# Side-chain swaps in a nanobody against a cyanobacterial protein

The target was a putative addiction module antidote protein from Cyanobacteriota.

Target sequence: MKLKDMQETLEHELQDPEYAAMYLNDALHDGSPEEFLLALKNIIRATQGMSQVASQTELGRESLYKAFSESGNPHFLTVHKVISALGFQFAIAPASEGEPPA

Starting nanobody, numbered sequentially along the chain: EVQLQESGGGLVQAGGSLRLSCAASGSGFRVQIAGWYRQAPGKQREVVAVILPLGRTNYVDSVKGRFTISRDNAKNTVYLQMNSLKPEDTAVYYCNVNTGVGSPDGEWGKGTLVTVSS

A model of the two together, with the target as the first chain:
């Protein structure tokens, strides 16, 4: 196997669902909201992608591209639908108790 | 705006080692994905090594076992340790980093020249 560019390498690795989940959680917890949306877009693209997710979420394909574009600001319900369509779920933990208090 | 500064290039004899650094400056971001690329005279720029979130790495076959990409998240710095250098490794080396903000294709450094003499 030969190395290609950074984006192709990332999309190849994201086909592993355990890595994809860790990647998304890392962006969610240690990244900005924009980083999380980009991470989600990358997972969509890596896993055969916008058309299938659009169909499962009853969104238009172009609406999905716009929602996760650099300037996109999707509603939470859109993000939730996409997360579910990809086979993931949110988990909520207390922020202060999840990290050592000191 | 993210700015990158590569350093560590130079002239080295075959079999020698160099360590390249790529420091990202700017605020409000962290390096997500980074890569080292190289461009030899008259050739297209080619990817050499990629480091992904959570420490996954990938290398072009010609450098496997000889080069190691790594990063220090606290310093927003990406490294390329180059061992057992060969004359065919001679090129300008560029880093590219993607932060989730700024350019969708990542930000490019200005390049650092590595010359490996026989």
């Amino acid at each position: 196997m030969k190395l290609k560019d950074m984006q192709e390498t990332l999309e190849h690795e994201l086909q592993d669902p355990e890595y994809a989940a860790m990647y998304l959680n890392d962006a969610l917890h240690d990244g900005s909201p924009e980083e999380f949306l980009l991470a989600l877009k990358n997972i969509i693209r890596a896993t055969q992608g916008m058309s299938q997710v659009a169909s499962q979420t009853e969104l238009g394909r172009e609406s999905l591209y716009k929602a996760f574009s650099e300037s996109g600001n999707p509603h939470f319900l859109t993000v939730h639908k996409v997360i579910s369509a990809l086979g993931f779920q949110f988990a909520i933990a207390p922020a202060s108790e999840g990290e050592p208090p000191a | 705006e993210v700015q990158l500064q590569e350093s560590g290039g130079g002239l080295v004899q075959a079999g020698g080692s160099l360590r390249l650094s790529c420091a990202a400056s700017g605020s409000g971001f962290r390096v997500q994905i980074a890569g080292w690329y190289r461009q030899a005279p008259g050739k297209q720029r080619e990817v050499v090594a990629v480091i992904l979130p959570l420490g996954r790495t990938n290398y072009v076959d010609s450098v496997k076992g000889r080069f190691t990409i790594s990063r220090d998240n606290a310093k927003n710095t990406v490294y390329l340790q180059m061992n057992s250098l060969k004359p065919e490794d001679t090129a300008v080396y560029y880093c590219n980093v993607n932060t989730g903000v700024g350019s969708p294709d990542g930000e490019w450094g200005k390049g650092t020249l590595v010359t490996v003499s026989s």

All structures and binding effects here were computed, and none was tested by experiment.

## 1. L52->P

The CDR2 swap L52->P was predicted to bind worse than the starting design. Leucine had rested against target T9, L10 and E13, whereas proline left no reliable pose. The ring probably lacked leucine's reach or distorted the loop. The starting design remained the current lead.

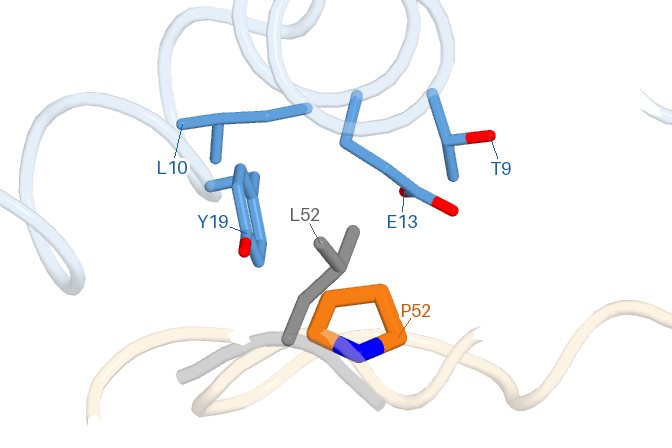
L52->P near target T9, L10, E13 and Y19, with the old side chain gray, the new one orange and target residues blue. The close-ups each come from a single predicted structure, whose polar contacts are dashed; some don't hold up in repeat predictions, and the text doesn't count them.

## 2. A34->M

A34->M, in CDR1, was expected to enhance affinity and became the current lead. Both side chains only grazed target M6, so the benefit was probably indirect. The pose shifted: binder V31 gained packing on target Y23 and E35 and a backbone hydrogen bond to Y23. Meanwhile, binder R30 lost its salt bridge to target E35, and framework V47 left target L3 and K4.

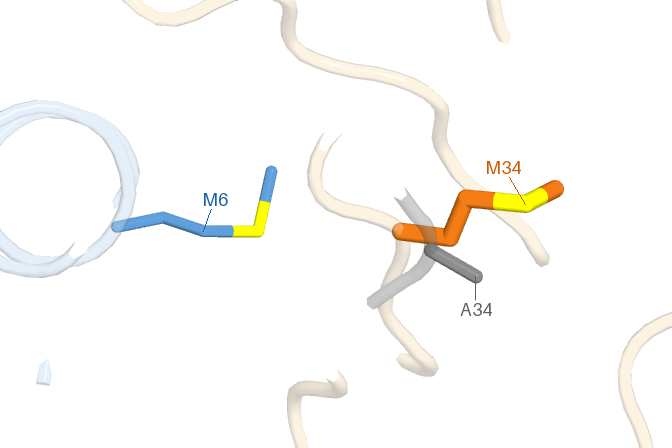
A34->M beside target M6.

## 3. V101->P

With V101->P in CDR3, predicted affinity was essentially unchanged. Valine had leaned on target R45, while proline met E11, and binder N58 picked up target M1. The exchange appeared neutral and was not kept.

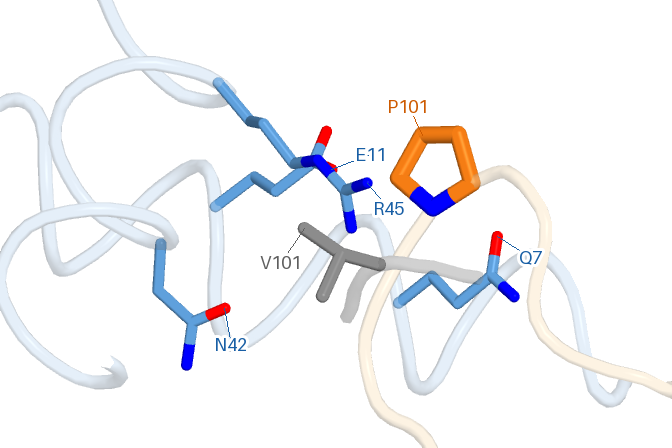
V101->P with target Q7, E11, N42 and R45.

## 4. N98->F

The CDR3 candidate N98->F was expected to bind about as well as the current lead, which stayed. A hydrogen bond to target Q7 gave way to aromatic packing on the same residue, apparently an even trade.

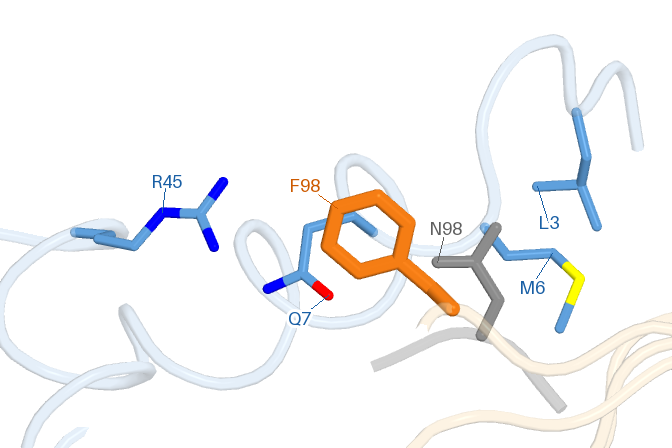
N98->F with target L3, M6, Q7 and R45.

## 5. F29->W/L54->R/G100->N

Spanning all three CDRs, F29->W/L54->R/G100->N was predicted to bind far worse and was dropped. No dependable pose emerged. Binder F29 and G100 had only brushed the target, but L54 had nestled against target Y19, M22, Y23 and D26. Placing a charge on that largely hydrophobic patch was a plausible cause, though no swap was tested alone.

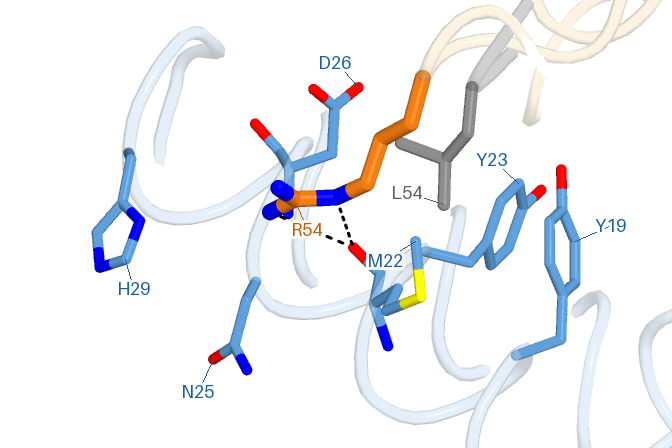
L54->R among target Y19, M22, Y23, N25, D26 and H29.

## 6. G28->F/M34->V/V101->P

G28->F/M34->V/V101->P, in CDR1 and CDR3, was expected to enhance affinity, and all three swaps entered the current lead. Glycine's backbone hydrogen bond to target E35 gave way to phenylalanine packing on E34, E35 and L38. Binder V34 made no lasting contact, and P101 only skimmed target T9.

In the shifted pose, binder R30 regained its salt bridge to target E35 and binder Q32 hydrogen-bonded to target N42, while binder Y37 and L52 lost target M6 and T9, respectively. V101->P alone had been neutral, but the credit could not be assigned to any one swap.

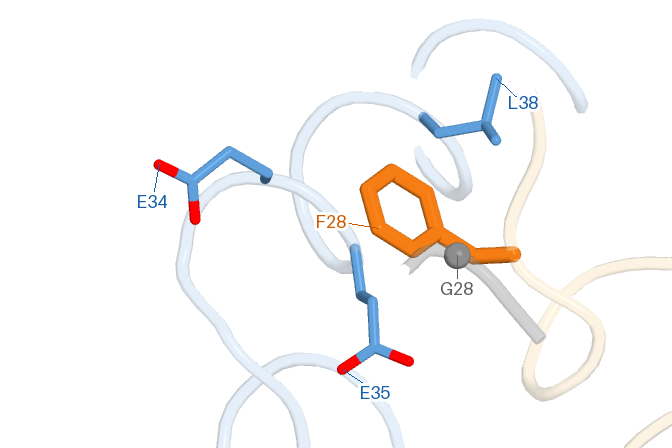
G28->F against target E34, E35 and L38.

## 7. F28->Y/P53->K/T99->V

A large reduction in affinity was expected for F28->Y/P53->K/T99->V, one swap in each CDR, so the current lead stood. The complex could not be modeled with confidence. Binder F28 had covered target E34, E35 and L38, while T99 had made little contact. Binder P53 had fitted against target L10 and Y23, its backbone hydrogen-bonded to Y19. A flexible, charged lysine may have suited that snug site poorly, although the other swaps could have contributed.

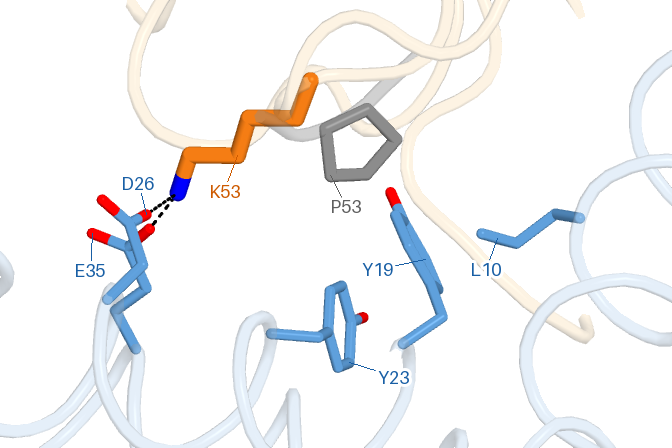
P53->K with target L10, Y19, Y23, D26 and E35.

## 8. G102->D

The CDR3 swap G102->D was predicted to bind better and was carried forward. Glycine had scarcely reached target T9, whereas aspartate formed salt bridges with target K41 and R45. Charge pairing with this basic patch was the likely benefit.

The pose also moved. The backbones of binder F29 and R30 hydrogen-bonded to target E35, and binder Q32 to target Q7, while binder F28 gave up its packing.

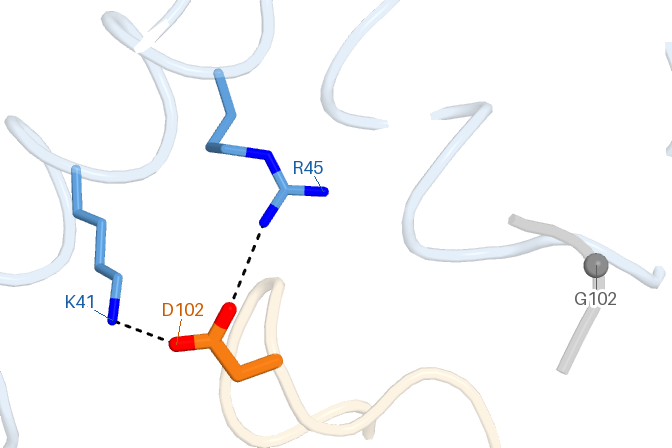
G102->D near target K41 and R45, with the old binder laid onto the new pose.

## 9. T99->E

T99->E, also in CDR3, was expected to reduce affinity and was not retained. Threonine had lightly touched target L38, and glutamate found no stable partner. Binder F28 recovered some packing, but the newly gained hydrogen bonds to target E35 and Q7 disappeared. An unpaired charge may have unsettled the neighboring loops.

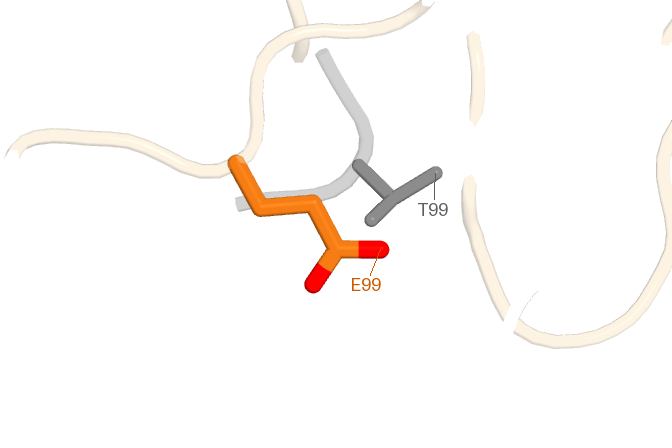
T99->E, with no target residue close enough to be drawn.

## 10. I33->P

Better binding was predicted for the CDR1 swap I33->P, which joined the current lead. Isoleucine had contacted target M6, T9 and L10. Proline kept M6 and L10, while binder L52 gained packing on target T9 and L10. The compact ring may have stiffened CDR1 and made room for CDR2.

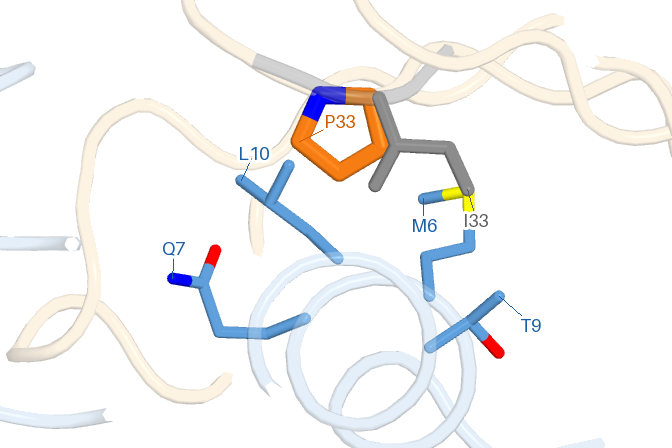
I33->P beside target M6, Q7, T9 and L10.

## 11. F28->S/P33->I/D102->S

F28->S/P33->I/D102->S was predicted to bind worse, leaving the current lead in place. Binder S28 hydrogen-bonded to target E35, which phenylalanine had only grazed, and I33 reached target T9 again. However, binder S102 lost the salt bridges to target K41 and R45. Binder R30 bridged to target E35, but the backbone bonds to E35 and the bond from binder Q32 to target Q7 vanished. Undoing two individually favorable changes probably outweighed the gains.

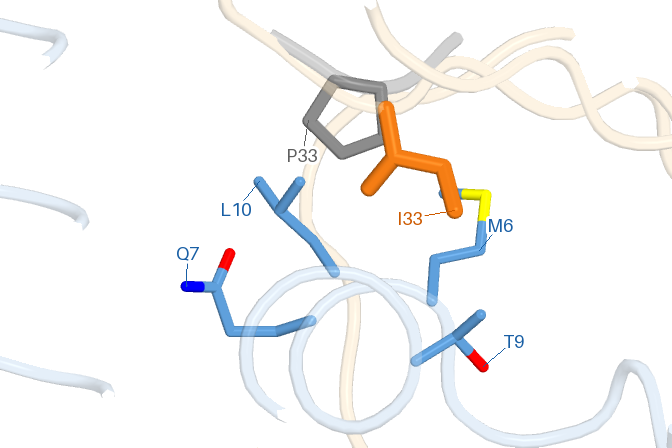
P33->I beside target M6, Q7, T9 and L10.

## 12. V31->G

V31->G, in CDR1, was expected to reduce affinity sharply and was set aside. Valine had filled a site lined by target Y23, A27, E35, L38 and A39. Glycine kept only the backbone hydrogen bond to Y23. Binder F29, Y37 and P53 also lost contacts, suggesting that this small hydrophobic side chain anchored the wider interface.

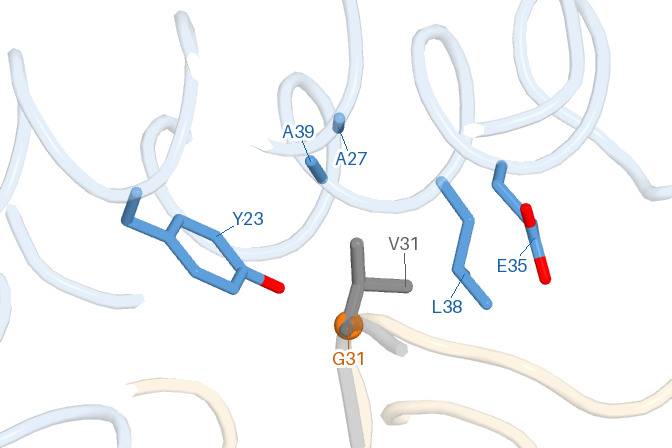
V31->G among target Y23, A27, E35, L38 and A39.

## 13. P101->L

Worse binding was predicted for P101->L in CDR3, so proline stayed. It had lain against target Q7, K41 and R45, whereas leucine met L38 and E70. Binder D102 lost its salt bridge to target R45 and approached the like-charged target E70. In this lead, proline seemed to help position the neighboring aspartate.

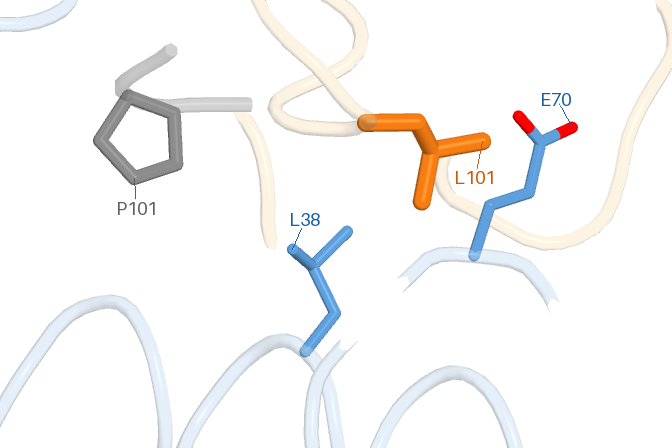
P101->L near target L38 and E70, with the old binder laid onto the new pose.

## 14. S27->N/N96->D/N98->D

The candidate S27->N/N96->D/N98->D was expected to reduce affinity and was discarded. In CDR1, N27 replaced glancing contacts with a hydrogen bond to target S32 and packing on E34. In CDR3, D96 kept target L3 but lost M6, and D98 settled against target Q7. Neither aspartate formed a salt bridge, so unpaired charge near nonpolar residues was a possible cost, though the swaps were not separated.

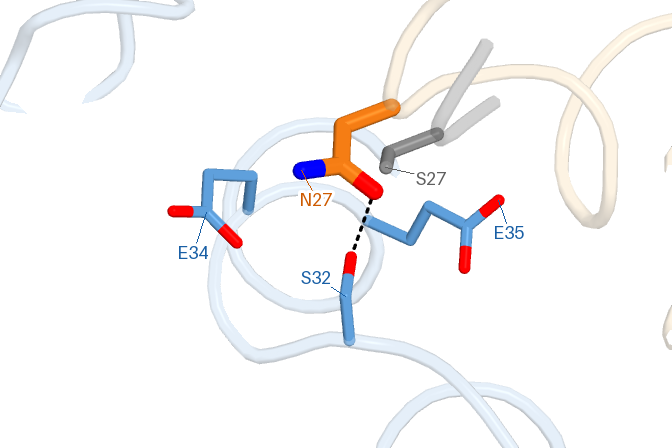
S27->N with target S32, E34 and E35.

## 15. P33->I/L54->G/T99->V

P33->I/L54->G/T99->V was predicted to bind far worse than the current lead, which was kept. Binder I33 added target T9, and V99, like threonine, hardly touched target L38. Glycine at binder position 54 gave up the packing on target Y19, M22, Y23 and D26, leaving only a trace of contact with M22. Binder F28 gained contacts, but Q32 lost target Q7, L38 and N42. Losing the leucine and the favorable proline plausibly both mattered.

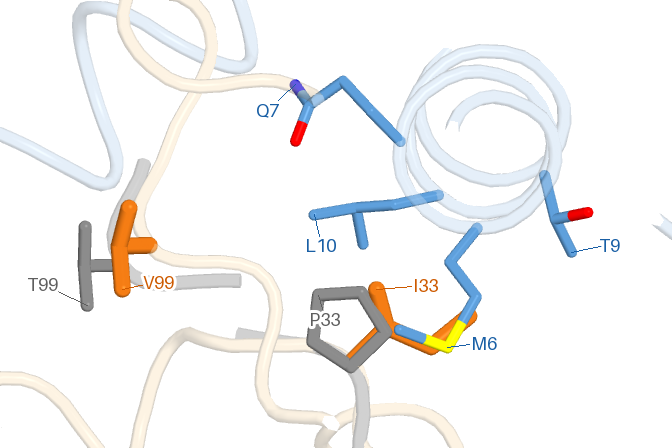
P33->I and T99->V, with target M6, Q7, T9 and L10.

## 16. D105->S

D105->S, in CDR3, left expected affinity about level and was not adopted. Aspartate had barely reached target L3, and serine had no consistent partner. Framework Y37 lost target M6 with no evident penalty.

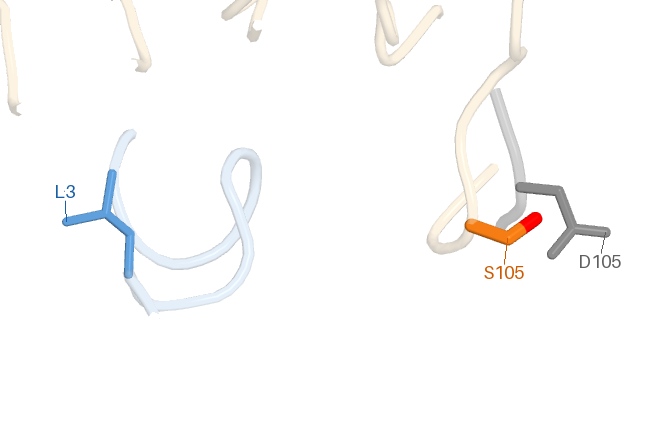
D105->S near target L3.

## What the predictions favored

The best design was candidate 10, predicted to bind far better than the start, with a confidently modeled interface. Relative to the start, it carried G28->F/I33->P/A34->V/V101->P/G102->D.

Final sequence: EVQLQESGGGLVQAGGSLRLSCAASGSFFRVQPVGWYRQAPGKQREVVAVILPLGRTNYVDSVKGRFTISRDNAKNTVYLQMNSLKPEDTAVYYCNVNTGPDSPDGEWGKGTLVTVSS

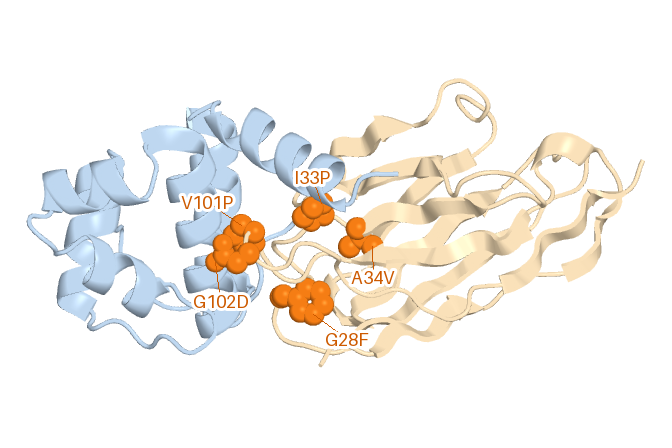
The final complex, with the target pale blue, the binder pale orange and side chains that differ from the start as orange spheres.

The predictions favored a hydrophobic center. Binder V31 filled the site between target Y23, L38 and A39, while a compact proline at binder position 33 met target M6 and L10. Binder L52, P53 and L54 covered the surface around target L10, Y19, M22 and Y23, although the evidence for P53 and L54 came from combined swaps.

Around that center, the models favored polar groups with partners. An aspartate at binder position 102, apparently positioned by P101, paired with target K41 and R45. Binder R30 and R56 bridged to target D26 and E13, respectively, binder Q32 hydrogen-bonded to target Q7 and N42, and the CDR1 backbone engaged target E35. Binder positions 98 and 105 each tolerated a neutral replacement.

The predictions argued against stripping the side chain from binder V31, putting proline at 52 or leucine at 101, and adding an unpaired acid at 99. More tentatively, they disfavored basic residues at binder positions 53 and 54, glycine at 54, and acids at 96 and 98.